Student: What is the target, and how does the starting design sit on it?

Tutor: The target is the metallopeptidase ImmA from Lachnospiraceae, possibly just one domain: MRKNQIKNTVNDLIETYGTRNPYLLASYLDVTIQYGDLGELQGCYMKIWDKKFIYINDRIEDDKLRDTVVAHELAHSIMHNEDYYFFSYGKQFQSNKTEIEAHTFAAELLIPDETIIEHPGYTLDQLSSLTGYAERLVSFKRL

The starting design is a 63-residue minibinder: MKEIEKIKKEIEEELKKILKRMKKKFGDDRDKRTFNILKKLAFKVLNIIEREEVKKLIRKERE

The predicted pose of the binder on its target:
């Protein structure tokens, strides 16, 4: 999926439902969020019997990280066809393409364009400090 | 009901196929523990799905 298509998908969702909140969007899209100890995984998406589930590691303490993982797994529920996807910082279980697309979706959803436009010349580190999101997530944001 | 049992078996079979594919991604000892955690969560979700399908069949019979 082209990066401009991902941004358009995100903007359509925000316009339709009136929110950037990935938890509310999951609810509107009939995606069930569950929490549990996932060991080294940050999150997981599964589709069973055409029902969509997102699992979030309950050991995540940072709210911005948790929101990022929810948005990332929500992207899989919307844009990707496999029955499962995993999010981990250390081990890659799926192709780079689908993970890049999920990161791009999460960045576009969680970081408004205005945040970037209103801070010209800011580095990734400065934008990360400003927003509370990891530098890697910020790096996927496009104008 | 035999229809309910058939649907439960079909959902369980689908989940087992998904778990079998997932297991191939978890090859070392740390991965095996994570897989077992995911397996337990997936079977809890299975109960949710089965209850929803049973409710549909009961509504259909009541008309």
């Amino acid at each position: 999926m082209r990066k401009n298509q991902i941004k358009n998908t995100v903007n359509d969702l925000i316009e339709t439902y009136g929110t950037r909140n990935p938890y509310l969007l999951a609810s509107y899209l009939d995606v069930t969020i569950q929490y549990g100890d996932l060991g080294e995984l940050q999150g997981c998406y599964m589709k069973i019997w055409d029902k969509k589930f997102i699992y979030i590691n309950d050991r995540i303490e940072d709210d911005k990280l948790r929101d990022t993982v929810v948005a990332h797994e929500l992207a899989h529920s919307i844009m990707h066809n496999e029955d499962y996807y995993f999010f981990s910082y250390g081990k890659q279980f799926q192709s780079n393409k689908t993970e890049i697309e999920a990161h791009t979706f999460a960045a576009e959803l969680l970081i408004p364009d205005e945040t970037i436009i209103e801070h010209p010349g800011y580095t990734l580190d400065q934008l990360s400090s400003l927003t509370g999101y990891a530098e890697r997530l910020v790096s996927f944001k496009r104008l | 009901m035999k229809e309910i049992e058939k649907i439960k078996k079909e959902i369980e079979e689908e989940l087992k196929k998904i778990l079998k594919r997932m297991k191939k991604k978890f090859g070392d000892d740390r991965d095996k523990r994570t897989f077992n955690i995911l397996k337990k969560l997936a079977f809890k979700v299975l109960n949710i799905i089965e209850r929803e399908e049973v409710k549909k069949l009961i509504r259909k019979e009541r008309e």

Every structure and outcome here is a computational prediction, with no assay behind it. The binder's first helix runs past target Trp49, Ile48 and Tyr84, and its connecting loop meets target Phe86 and Phe93. Its second helix covers target Leu38, Leu41, Met46, Phe53 and Tyr55.

Student: What happens in round one, with Ile37Lys and Val45Met in the binder's second helix?

Tutor: Predicted affinity is far lower. Binder Ile37 lay against target Leu38, and binder Val45 against target Ile48, Phe53 and Tyr55. The variant has no reliable placement, so neither edit can be singled out.

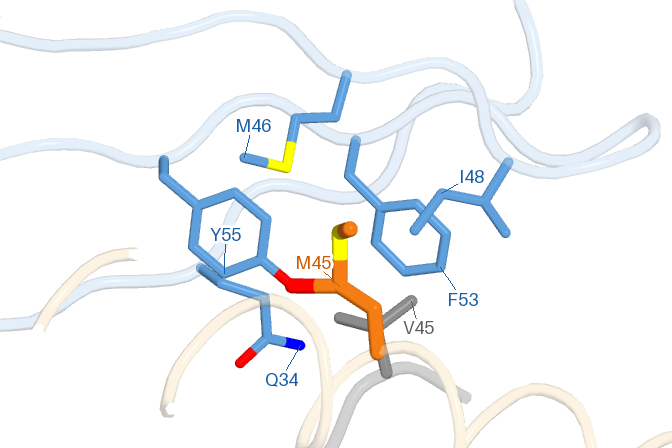
Val45Met near target Ile48, Phe53 and Tyr55, with the old side chain gray, the new one orange and target residues blue. Here and below, any dashes link polar atoms that lie close in one sampled model; the discussion ignores those that don't recur across predictions.

Student: And Phe26Asp with Gly27Glu, in the loop?

Tutor: Computed binding goes down. Binder Phe26 rested on target Phe86 and Phe93, while neither acid holds a contact. Losing that aromatic packing is a plausible cause, though replacing the flexible glycine may matter too.

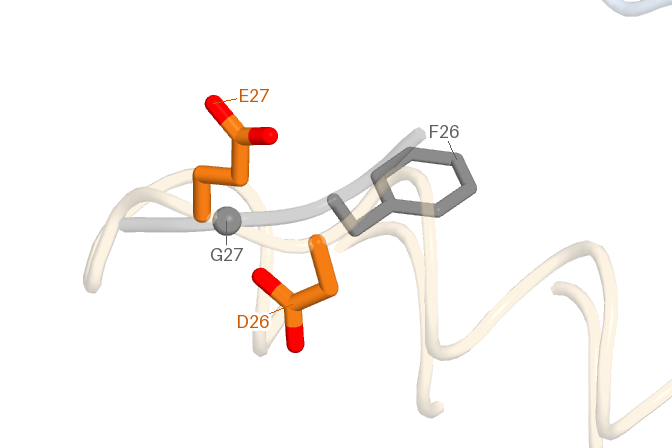
Phe26Asp and Gly27Glu, with the old binder overlaid on the new pose and no target residue close enough to draw.

Student: What about Glu14Tyr, in the first helix?

Tutor: It scores below the parent sequence. Like the glutamate, tyrosine packs on target Trp49 and hydrogen-bonds to its backbone, and it also reaches target Lys47 and Ile48. Binder Glu10 leaves Trp49, however, perhaps displaced by the ring.

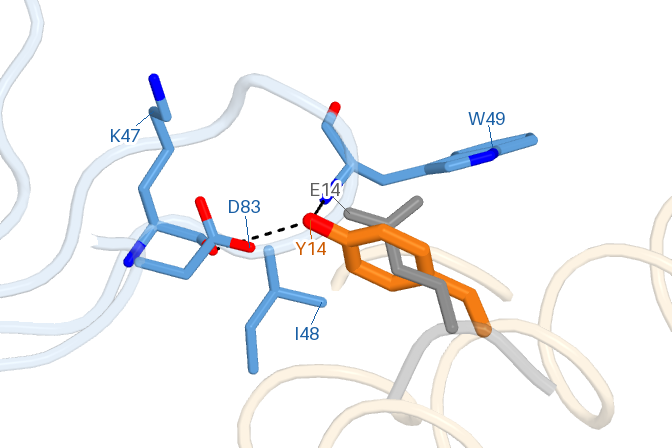
Glu14Tyr beside target Lys47, Ile48 and Trp49.

Student: How do Leu41Asp and Lys56Ile fare?

Tutor: They are predicted to weaken binding greatly, and no dependable pose emerges. Binder Leu41 touched target Leu38 and Tyr55, where burying a charge is probably costly. Any benefit from removing binder Lys56's like charge near target Lys51 is hidden.

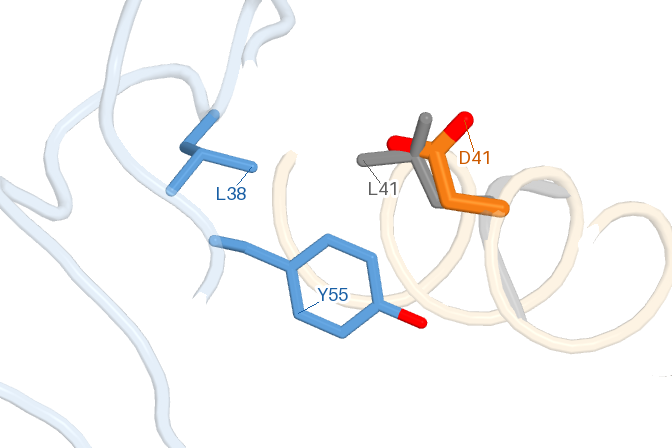
Leu41Asp, overlaid on the earlier pose, near target Leu38 and Tyr55.

Student: And Ile37Ala with Leu41Phe?

Tutor: Predicted affinity is lower. Binder Ala37 still touches target Leu38, while binder Phe41 keeps target Tyr55 but loses Leu38. Together they probably cover that leucine less well.

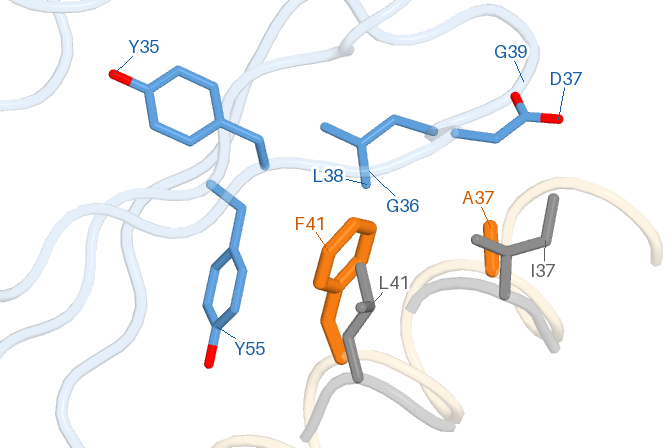
Ile37Ala and Leu41Phe near target Leu38 and Tyr55.

Student: What does Arg21Phe do?

Tutor: It scores about level with the parent sequence and is not kept. The salt bridge to target Asp83 goes, and the ring lies on target Tyr84 and Phe86, which binder Met22 now leaves. Gains and losses seem to cancel.

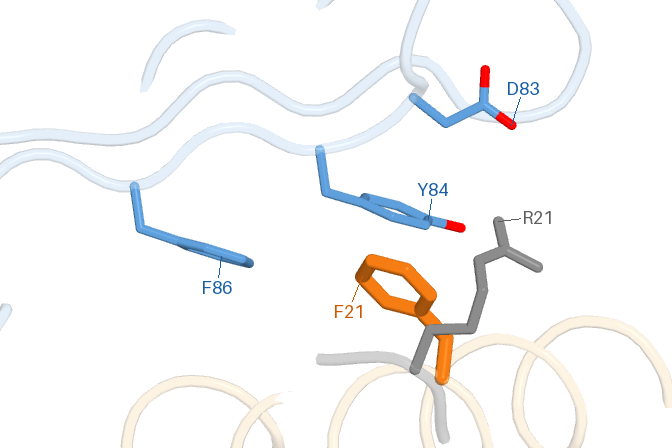
Arg21Phe beside target Asp83, Tyr84 and Phe86.

Student: And Thr34Val, in the second helix?

Tutor: Computed binding goes down sharply, with no trustworthy pose. Binder Thr34 only packed on target Leu41, and valine is similar in size, so the contacts don't explain this.

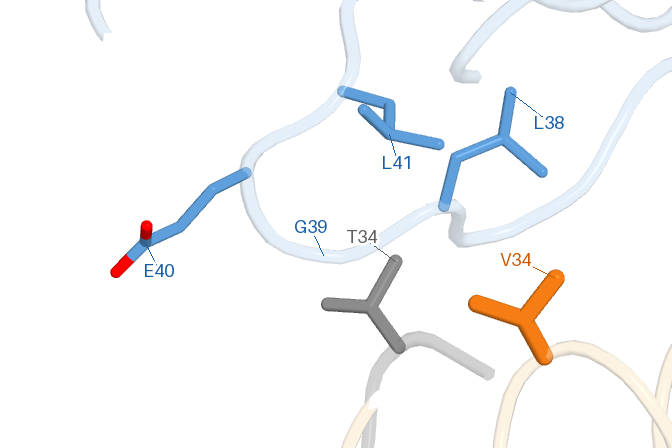
Thr34Val, overlaid on the earlier pose, near target Leu38, Gly39, Glu40 and Leu41.

Student: How about Ile49Trp?

Tutor: It scores far below the parent sequence. Binder Ile49 nestled among target Ile48, Trp49, Lys51 and Phe53. The variant finds no convincing position, suggesting that tryptophan is too bulky there.

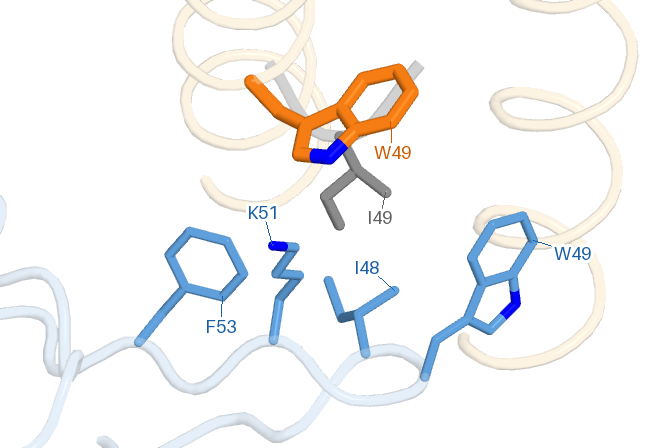
Ile49Trp among target Ile48, Trp49, Lys51 and Phe53.

Student: What comes of Ile18Phe with Met22Ile?

Tutor: Predicted affinity is higher, and both edits enter the parent sequence. Binder Ile18 touched target Ile48 and Asp83; phenylalanine lies on target Ile48 and Met46. Binder Ile22 has no stable contact here, whereas methionine reached target Met46, Tyr84 and Phe86. The ring may take over covering Met46, but neither edit is tested alone.

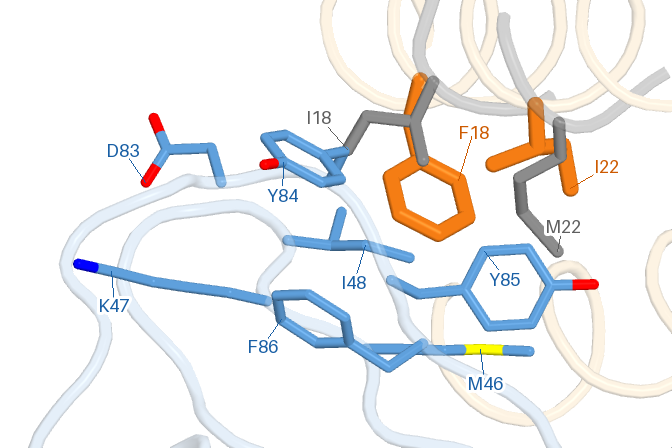
Ile18Phe and Met22Ile near target Met46, Ile48, Tyr84 and Phe86.

Student: And then Phe18Tyr?

Tutor: It is predicted to weaken binding. Tyrosine keeps the packing and adds a hydrogen bond to target Asp83's backbone, but binder Glu14 loses its bond to target Trp49, and binder Glu53 its packing there. Accommodating the hydroxyl may shift the binder.

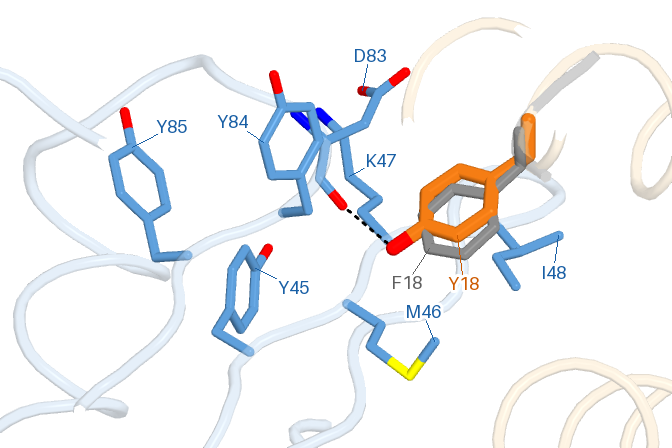
Phe18Tyr near target Met46, Ile48 and Asp83.

Student: What about Thr34Gln?

Tutor: Computed binding goes up, and the edit is carried forward. Glutamine still packs on target Leu41, and its longer reach seems to allow the new hydrogen bonds to the backbone of target Leu38 and Glu40. Binder Arg30 also gains a salt bridge with that Glu40.

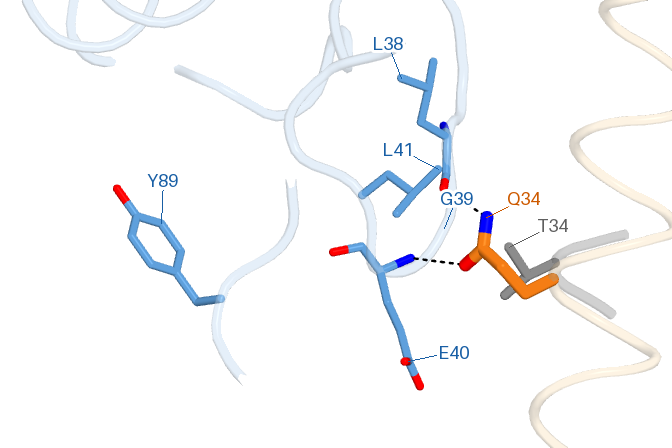
Thr34Gln beside target Leu38, Glu40 and Leu41.

Student: How does Glu14Tyr do on this parent sequence?

Tutor: Predicted affinity is much lower. Tyrosine keeps the backbone bond to target Trp49 and adds packing on target Ile48, but binder Glu10 again loses Trp49. The contacts don't account for so large a drop.

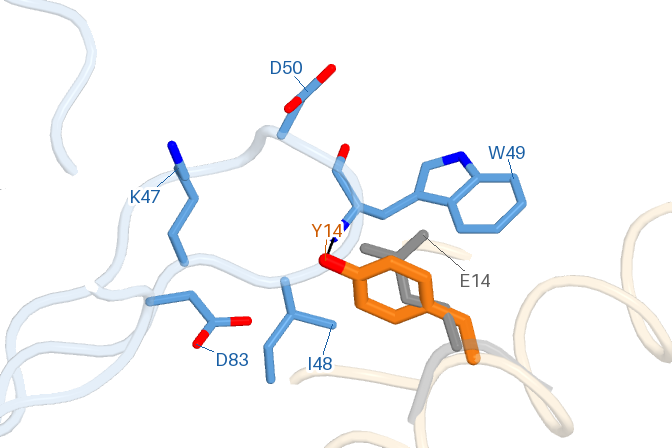
Glu14Tyr near target Ile48 and Trp49.

Student: And Gln34Glu?

Tutor: It scores well below the parent sequence. Packing on target Leu41 remains, but the backbone bonds go, as does binder Arg30's salt bridge. Glutamate cannot donate hydrogen bonds as the amide does, and its charge probably repels target Glu40.

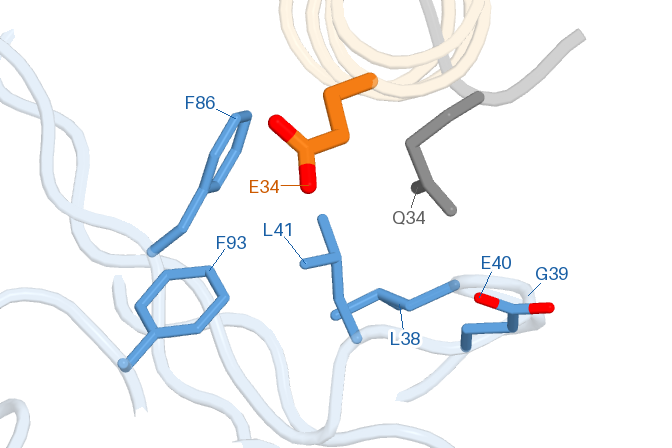
Gln34Glu beside target Leu38, Glu40 and Leu41.

Student: What happens with Ile49Ala?

Tutor: Computed binding goes down steeply. Alanine keeps target Ile48 but loses target Trp49, Lys51 and Phe53, and binder Glu14 also lets go of Trp49. Taken with the tryptophan result, this suggests a pocket sized for a medium side chain.

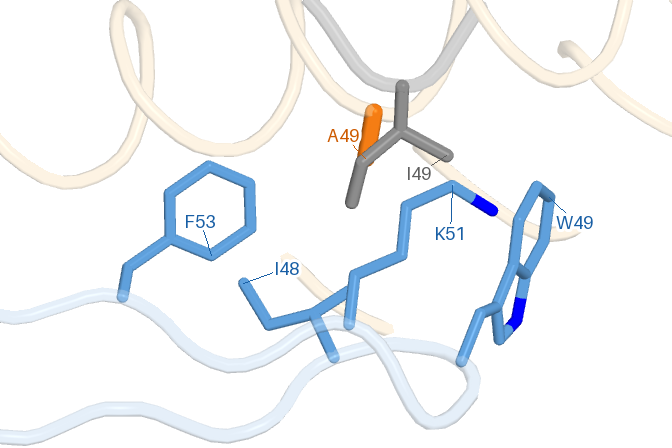
Ile49Ala among target Ile48, Trp49, Lys51 and Phe53.

Student: And Glu10Gly with Asp31Asn?

Tutor: The pair is predicted to weaken binding. Glycine only grazes target Trp49, where the glutamate packed, and may loosen the helix. Asparagine gives up the salt bridge to target Lys91. Either loss could be responsible.

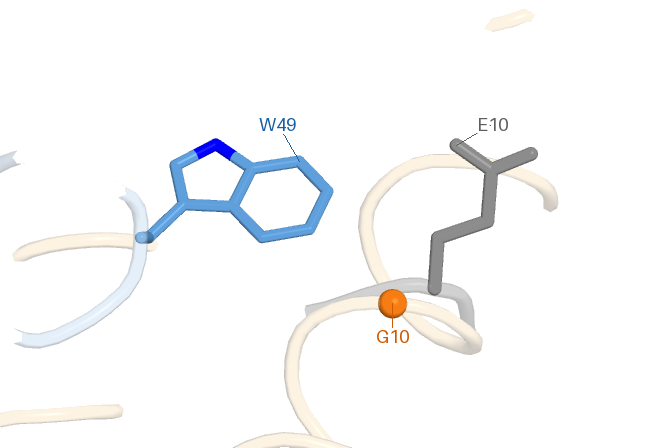
Glu10Gly beside target Trp49.

Student: How about Glu14Tyr together with Val45Met?

Tutor: They score far below the parent sequence. Tyrosine packs on target Ile48 and Trp49 without the backbone bond, while methionine keeps valine's partners and adds target Met46. Glu14Tyr alone already causes a large predicted drop, so methionine's share is unclear.

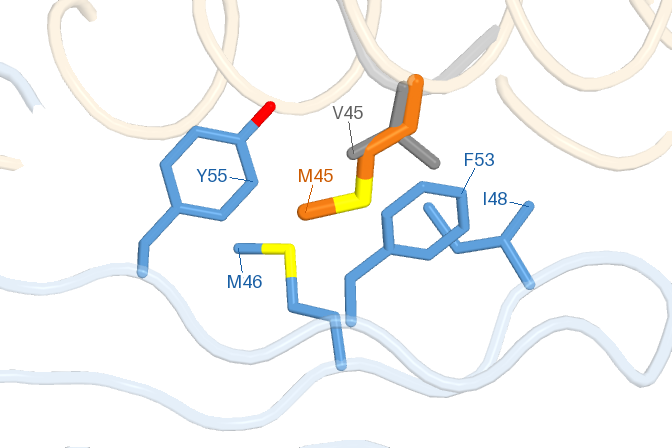
Val45Met near target Met46, Ile48, Phe53 and Tyr55.

Student: What does Leu38Tyr do?

Tutor: Predicted affinity is lower. Tyrosine keeps target Phe86 but trades target Leu41 for Cys44 and Met46. Binder Phe26 loses target Phe93 and binder Arg30 its salt bridge, so the larger ring may disturb its neighbors.

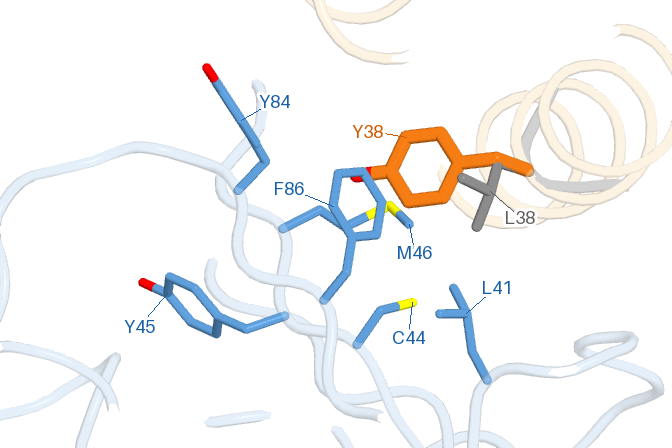
Leu38Tyr among target Leu41, Cys44, Met46 and Phe86.

Student: And Glu14Arg?

Tutor: Computed binding goes down a long way. Arginine abandons target Trp49 for a salt bridge with target Asp83, and binder Phe18 loses target Ile48. The new charge pair apparently cannot replace those contacts.

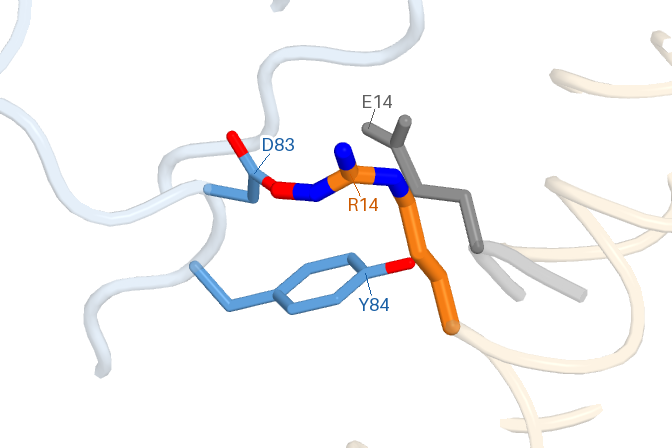
Glu14Arg near target Asp83 and Tyr84, with the old binder overlaid on the new pose.

Student: What about Ile37Lys and Val45Met on the current parent sequence?

Tutor: Again they are predicted to weaken binding greatly, leaving no reliable pose. Methionine could be accommodated alongside Glu14Tyr, which casts some suspicion on placing lysine against the nonpolar target Leu38, but lysine is never tested alone.

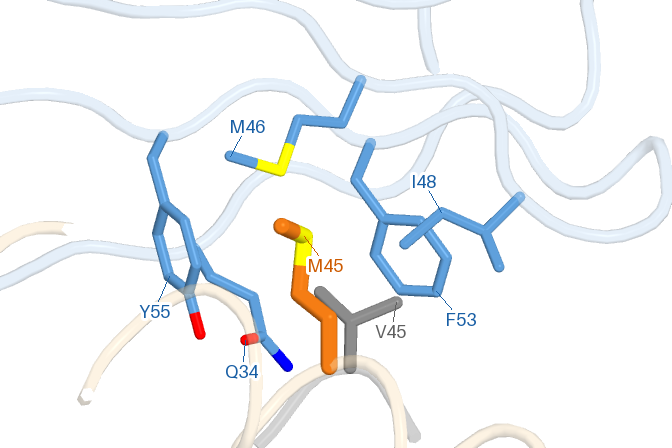
Val45Met near target Ile48, Phe53 and Tyr55.

Student: Which design is best overall?

Tutor: The one carrying Ile18Phe, Met22Ile and Thr34Gln: MKEIEKIKKEIEEELKKFLKRIKKKFGDDRDKRQFNILKKLAFKVLNIIEREEVKKLIRKERE

It scores far above the start, with a confidently predicted interface in which binder Ile22 does rest on target Tyr84 and Phe86.

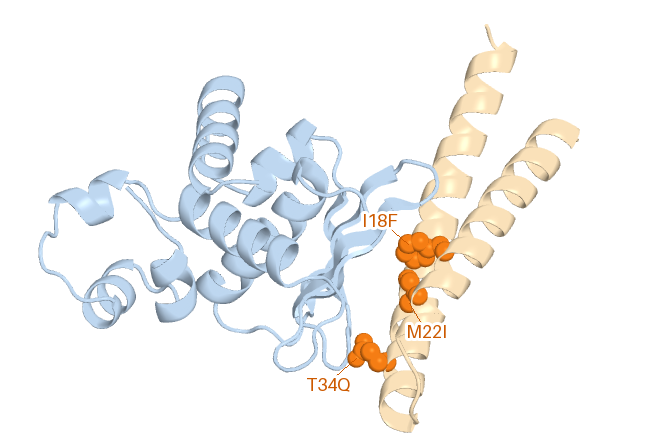
The final complex, with the target pale blue, the binder pale orange and the changed side chains as orange spheres.

Student: So what does this target want from a binder?

Tutor: The predictions favor a closely fitted nonpolar core: binder Phe18, paired with Ile22, over target Met46 and Ile48, binder Ile49 beside target Trp49 and Phe53, and binder Leu38 between target Leu41 and Phe86. Binder Phe26, Ile37, Leu41 and Val45 also look worth keeping, though they change only in paired edits.

Around that core, they favor binder Glu14 and Gln34, whose polar ends reach the target backbone, while position 21 tolerates arginine or phenylalanine. They disfavor tyrosine or arginine at 14, valine or glutamate at 34, tyrosine at 18 or 38, a much larger or smaller residue at 49, and probably charges on the nonpolar patches.